# Fitting a nanobody to an anti-sigma factor antagonist

The site on this Streptomyces anti-sigma factor antagonist posed a mixed chemical problem. Aromatic and aliphatic side chains lay among glycine-rich stretches and loops, where much of the available hydrogen bonding came from backbone. A binder had to cover the greasy surface without burying polar groups unpartnered.

Target sequence: MLQSGQQDCAFGAFGAIDITSSLEDGIPAPRLRIVGDCVVVELTGEIDILTFHQLSPILNSVAAGPYRVVVVDLTGTTFFDCSGLRLLERAAERAREHDGRVTVVCRHRLTLRLISLAGLTGLLAPAWTVGEAVRRDRQLPG

Starting nanobody: QVQLVETGGGLVQPGGSLRLSCTASGFTIKYFNMTWYRQAPGKQRELVAVISFDGSSTNYTDSVRGRFTISRDNTKNMVYLQMNSLKPEDTAVYYCNVYRNNSWGQGTQVTVSS

Predicted structure:
Amino acid sequence: MLQSGQQDCAFGAFGAIDITSSLEDGIPAPRLRIVGDCVVVELTGEIDILTFHQLSPILNSVAAGPYRVVVVDLTGTTFFDCSGLRLLERAAERAREHDGRVTVVCRHRLTLRLISLAGLTGLLAPAWTVGEAVRRDRQLPG
Amino acid sequence: QVQLVETGGGLVQPGGSLRLSCTASGFTIKYFNMTWYRQAPGKQRELVAVISFDGSSTNYTDSVRGRFTISRDNTKNMVYLQMNSLKPEDTAVYYCNVYRNNSWGQGTQVTVSS
């Protein structure tokens, strides 16, 4: 209720969080956005063992954070392997410990197959768009 | 357990100053934009100030601009609101939160006597 009656136009820029300027190594940082009650973590580029080490602390911190639902948007990724699955699985475990969850947004056929073969479809509940993922959360308790 | 605890409220004379503190536990604030809200008796909760995750940007509602300063210390996991030149209309319960979160703490009472 408060969000629908707030002055979102005046403060709306604070719904986007670009942490790229905070990273030391020049590796593309995830971009965070607040959409409804969800934090959306946009990943880009190659998600492999090198980026896993940089991304895991960030994603785990976000998953343990105050937003119950974390949406990890893989749309901008160009490569995703088993390191990426481990990244998502750890974040989902962390979110569950804090009564939250992780949902992924993905349309990449190979990545969706990797998720399925790893038995993670139920845990990660892939959606085609951020809008779908956010709407799904508004209908689910807890 | 995610928790935000507000402290530093009190009774002060018009023209006085107070510094509010917000201590976060159970999560780190360093990736999130943080806000102060206030709620006066019989009124809706209103946004007072916002600060970006790295402290590089702030904004304020018009009635407090120039008098209030939001700041953060990510290493201590804390957010602050420095309130100067206080007026009776600033009397309210003040709440700290992350941007667009609807889970509220107890707040801290600020009373400016007329």

All structures and binding outcomes here were computed rather than measured. Residues are numbered sequentially along each chain, not by an antibody scheme. Every mutation was made in the binder, on the best design so far, called the template.

## The CDR1 and CDR3 contacts

The first design combined Phe27→Val and Phe32→Leu, a change predicted to reduce affinity sharply. In the template, these CDR1 rings met at target Pro66, with Phe27 also covering target Gly65, and Phe32 reaching target Val62 and Tyr67. The variant could not be placed reliably. Smaller aliphatic groups may have lacked the broad faces that suit proline and flat backbone.

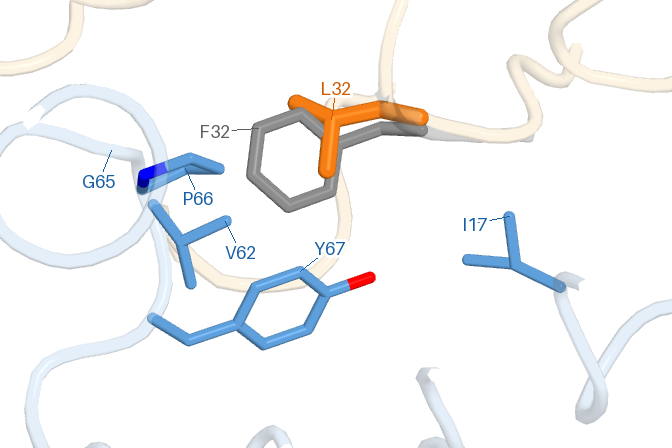
Phe32→Leu laid onto the template's pose near target Val62, Pro66 and Tyr67, with the old side chain gray, the new one orange and target residues blue. Dashes in these pictures mark polar contacts in a single prediction; the description keeps to bonds found in a majority of the models.

For Asn33→Pro with Arg100→Lys, the prediction was a decline from the template. Proline still touched target Phe14 and Ile17 but could not reproduce Asn33's hydrogen bond to the Phe14 backbone. In CDR3, lysine rested against target Ile34 as arginine had. Binder Asn59 also lost its bond to the backbone of target Ala10, so weakened polar anchoring was a plausible cause.

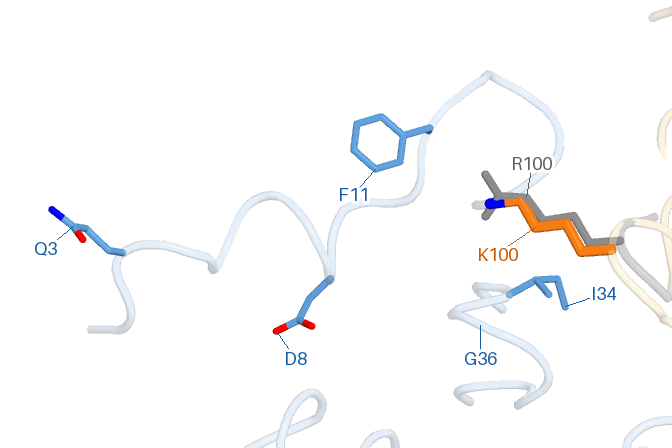
Arg100→Lys beside target Phe11, Ile34 and Gly36.

A design carrying Gly26→Tyr, Tyr99→Met and Asn102→Thr was expected to bind much more weakly than the template. Binder Tyr99 had lain against target Phe14, Gly15 and Ile34 and hydrogen-bonded to the backbone of target Phe11. Methionine touched Phe11 and Phe14 and kept a main-chain bond to target Tyr67, but lost the Phe11 bond, a likely cost. Position 26 stayed peripheral, while position 102 went from grazing target Asp37 to contacting target Met1.

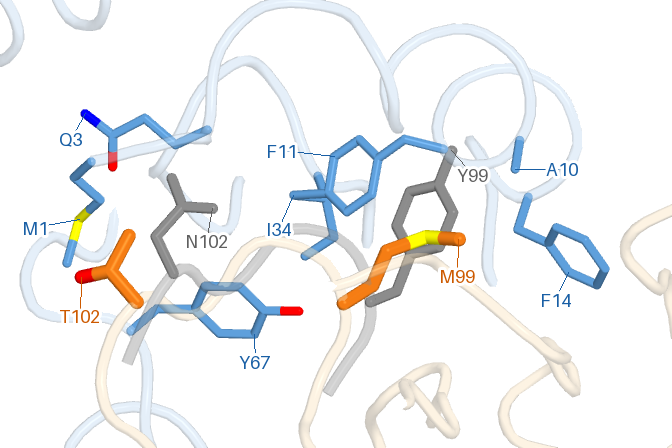
Tyr99→Met and Asn102→Thr among target Met1, Phe11, Phe14, Ile34 and Tyr67.

Built from the same template, the Phe27→Ser and Asp54→Ala variant was predicted to be by far the weaker binder. No dependable complex emerged. Asp54 in CDR2 had made no lasting target contact, so suspicion fell on losing the ring over target Gly65 and Pro66, although an indirect role for the aspartate remained possible.

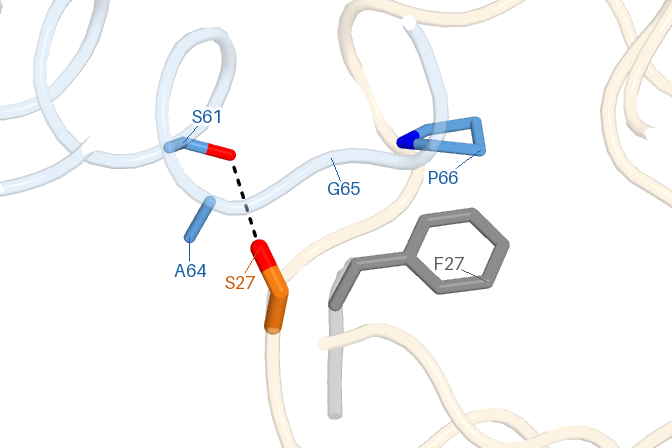
Phe27→Ser near target Ala64, Gly65 and Pro66.

## Around the target's Phe11 and Phe14

Asn59→Phe together with Ser103→Arg was modelled as an affinity-enhancing change. In CDR2, phenylalanine gave up the hydrogen bond to target Ala10 and the contact with Phe11, lying instead against target Gln7, Ala10 and Phe14. Ser103 had had no steady partner, whereas the longer arginine bonded to the backbone of target Pro66. Binder Asn101 gained a bond there too, and binder Tyr99 added bonds to the backbones of target Gly12 and Gly15. Either mutation could have driven the gain, and both entered the template.

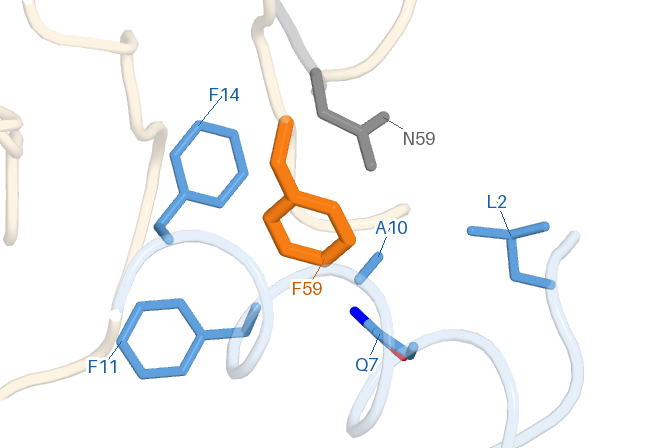
Asn59→Phe beside target Gln7, Ala10, Phe11 and Phe14.

Phe59→Trp with Arg100→Leu brought a predicted drop from this new template. The larger ring found only the same partners, target Gln7, Ala10 and Phe14. Arg100 had been touching target Phe11, while leucine touched Ile34 instead, and binder Tyr99 lost its bond to target Gly12. The extra hydrophobic character apparently did not compensate.

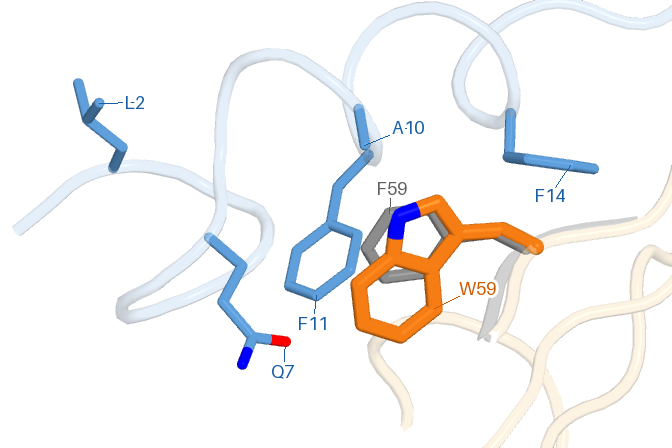
Phe59→Trp beside target Gln7, Ala10 and Phe14.

The design with Asn33→Asp and Arg103→Ser was expected to show weaker binding than the template. Aspartate bonded to the backbone of target Gly15 instead of Phe14 and left Ile17; unlike an amide, its carboxylate cannot donate hydrogen bonds. Restoring serine removed position 103's bond to target Pro66. Binder Phe59 gained contact with target Phe11, but binder Phe32, Val50 and Phe53 each lost some packing.

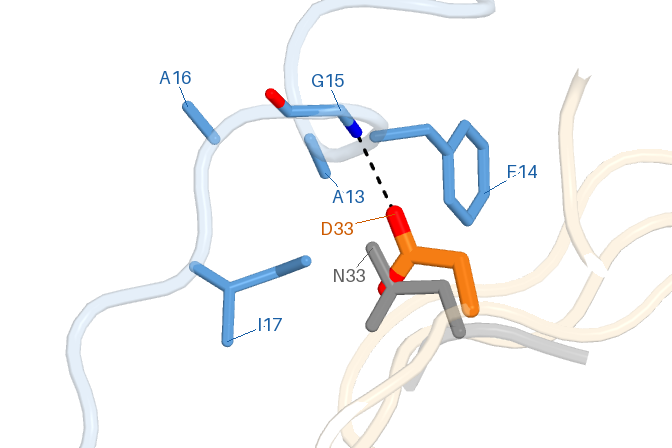
Asn33→Asp near target Phe14, Gly15 and Ile17.

Made from the template, the Tyr31→Arg, Asn33→Pro and Ser52→Glu variant was computed to be the much weaker binder. Tyr31 in CDR1 had covered target Ile19, Ile58 and Ser61, while Asn33 and CDR2's Ser52 both met target Phe14. The variant had no trustworthy pose. Placing two charges on largely nonpolar surface while removing a hydrogen bond offered several possible reasons.

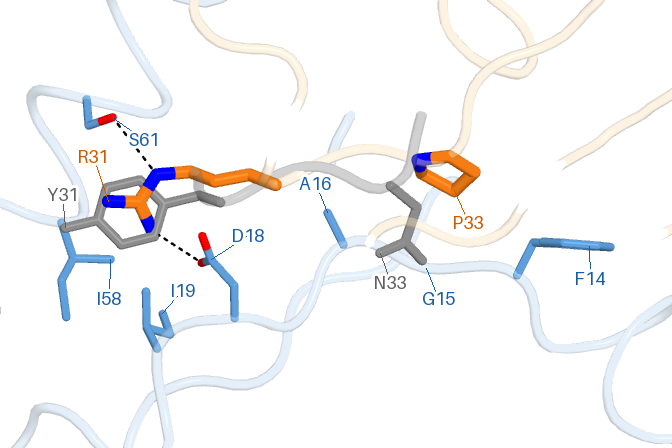
Tyr31→Arg and Asn33→Pro near target Phe14, Ile19, Ile58 and Ser61.

Pairing Tyr31→Asp with Val50→Leu was predicted to be strongly affinity-reducing. Again the binding geometry was uncertain. Aspartate was an unlikely substitute for a ring against target Ile19 and Ile58, and leucine may have crowded the spot where CDR2's Val50 met target Phe11 and Phe14. Charges of both signs at position 31 had now accompanied large losses, though neither was tested alone.

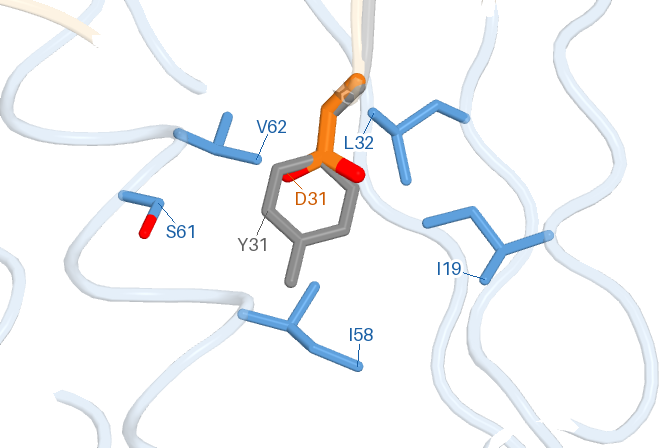
Tyr31→Asp laid onto the template's pose near target Ile19, Ile58 and Ser61.

For Ser57→Thr, Phe59→Gln and Val98→Ala, the prediction was an improvement over the template. Thr57 kept serine's contact with target Phe14, and Gln59 lay against Phe11 and Phe14 instead of Gln7, Ala10 and Phe14. In CDR3, alanine retained valine's contacts with target Pro66 and Tyr67, perhaps letting the loop settle differently. Binder Asn101 now touched target Tyr67, Asn102 bonded to target Asp37, and framework Val2 reached target His98. Tyr99 lost its bonds to target Gly12 and Gly15, so those were evidently dispensable. All three mutations were carried forward.

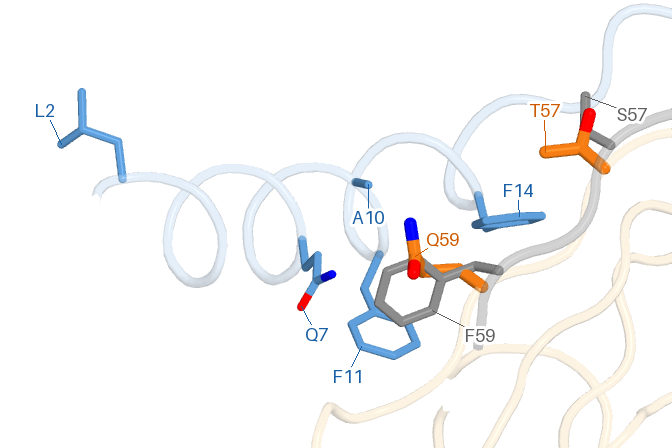
Phe59→Gln and Ser57→Thr beside target Ala10, Phe11 and Phe14.

## CDR3 and the target's Gly36 and Pro66 loops

The Phe27→Arg and Tyr99→Leu design was expected to bind far more weakly than the template. It removed one ring from target Gly65 and Pro66 and another from target Phe11, Phe14, Gly15 and Ile34, and its placement was unresolved. Leucine, like methionine earlier, lacked the hydroxyl that lets tyrosine hydrogen-bond within a nonpolar setting.

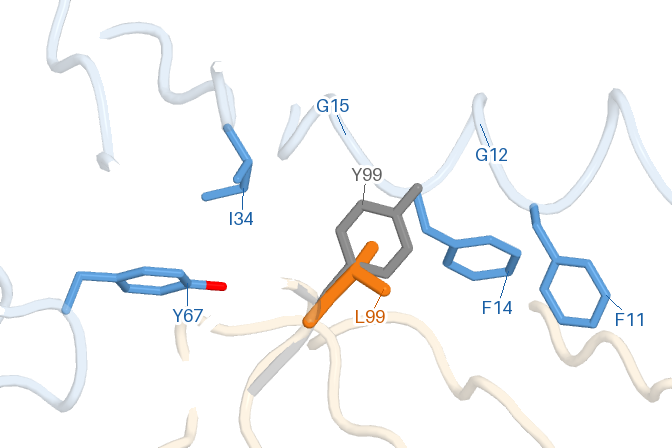
Tyr99→Leu laid onto the template's pose among target Phe11, Phe14, Gly15 and Ile34.

The Ile51→Val and Asn101→Ser variant, derived from the template, was predicted to be the stronger binder. Position 51 in CDR2 only brushed target Phe14 with either residue. Serine kept asparagine's bond to the target Pro66 backbone and its contact with Tyr67, but no longer packed against the proline. Binder Arg103 gained packing there as Val2 lost it, and binder Arg100 now touched target Gly36 and bonded to its backbone. The smaller residue may have helped CDR3 seat, though Val51 could also have contributed. This design became the template.

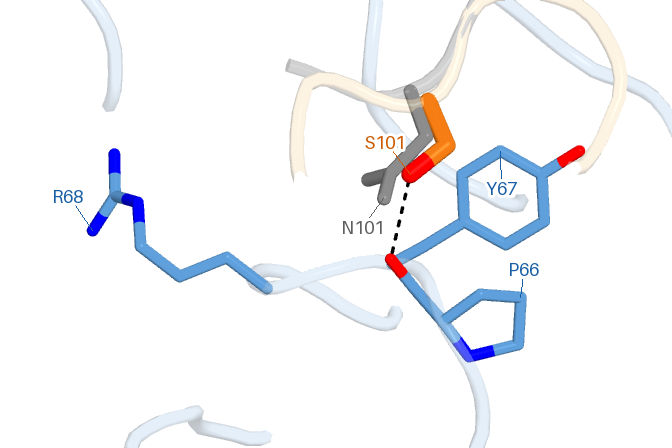
Asn101→Ser beside target Pro66, Tyr67 and Arg68.

Ala98→Phe with Asn102→Lys was modelled as a strongly affinity-reducing change. Lysine replaced asparagine's hydrogen bond to target Asp37 with a salt bridge, but phenylalanine kept only target Pro66 and lost Tyr67. Binder Phe32 lost contact with target Gly65 and Pro66, and binder Gly26 lost a main-chain bond to target His98. The bulky ring may have displaced CDR1, at a cost that the salt bridge did not offset.

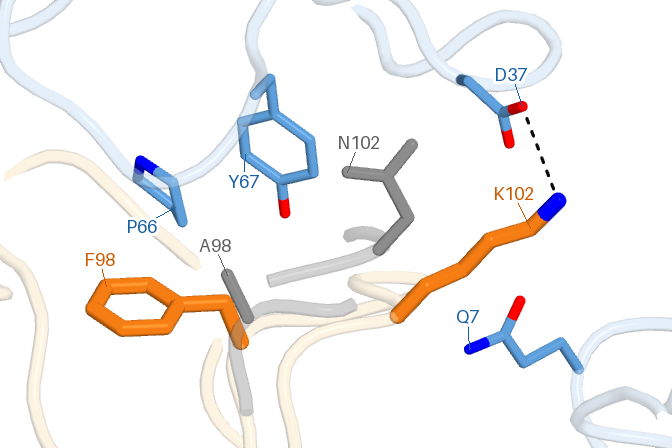
Asn102→Lys and Ala98→Phe near target Asp37, Pro66 and Tyr67.

Phe32→Thr with Arg100→Pro gave a steep predicted decline from the template. No convincing arrangement was found for the complex. Threonine was probably too small to span target Val62, Gly65, Pro66 and Tyr67 as the ring had. Proline removed a side chain that had reached target Ile34 and Gly36, and may also have distorted CDR3.

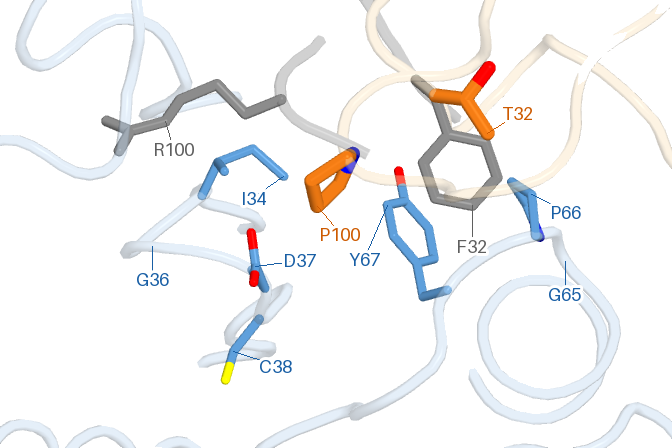
Arg100→Pro and Phe32→Thr near target Ile34, Gly36, Pro66 and Tyr67.

A design with Phe27→Leu, Val50→Met and Arg100→Leu was expected to show much weaker binding than the template. Leu27 merely skimmed target Gly65 and Pro66, where phenylalanine had packed. Met50 preserved valine's contacts with target Phe11 and Phe14, while Leu100 kept target Ile34 but lost both the packing and the bond at Gly36. Binder Phe32 also slipped from target Gly65, and Tyr99 from Ile34, suggesting that nonpolar character alone could not maintain the fit.

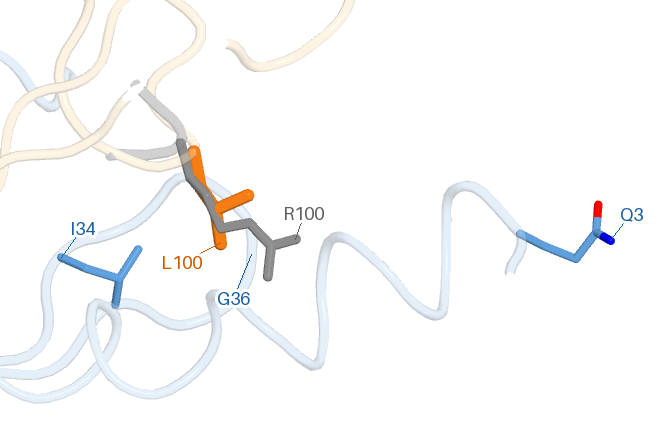
Arg100→Leu beside target Ile34 and Gly36.

## The interface as a whole

The best design carried Ile51→Val, Ser57→Thr, Asn59→Gln, Val98→Ala, Asn101→Ser and Ser103→Arg. Its interface was modelled with confidence, and it was predicted to bind far better than the starting nanobody.

Final sequence: QVQLVETGGGLVQPGGSLRLSCTASGFTIKYFNMTWYRQAPGKQRELVAVVSFDGSTTQYTDSVRGRFTISRDNTKNMVYLQMNSLKPEDTAVYYCNAYRSNRWGQGTQVTVSS

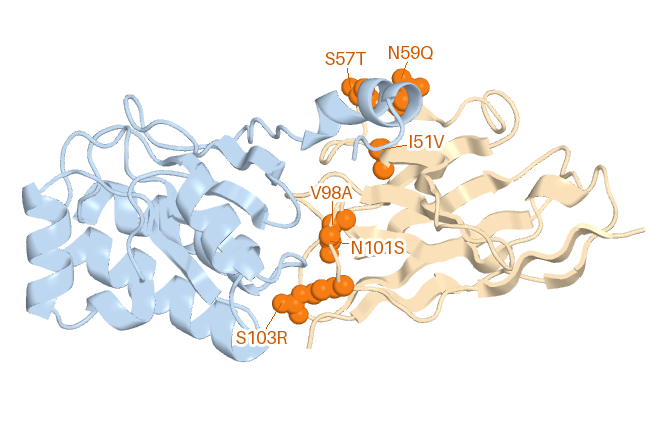
The whole final complex, with the target pale blue, the binder pale orange and side chains that differ from the start as orange spheres.

Because mutations always came in groups, individual preferences remained inferences. The predictions favored an aromatic core on the binder: Phe27 and Phe32 over the target's Pro66 loop, Tyr31 against target Ile19 and Ile58, and Tyr99 among target Phe11, Phe14 and Ile34. Around target Phe14, they favored modestly sized binder residues, namely Val50, Ser52, Thr57 and Gln59, with Asn33 bonding to its backbone.

In CDR3, the predictions favored small residues at 98 and 101 and polar side chains able to reach the target's loops: Arg100 toward Gly36, Asn102 toward Asp37, and Arg103 toward the backbones of Pro66 and His98. They argued against replacing the core rings with aliphatic, small or charged residues, against proline at binder positions 33 and 100, and against a bulky ring at 98, even when a new salt bridge came with it.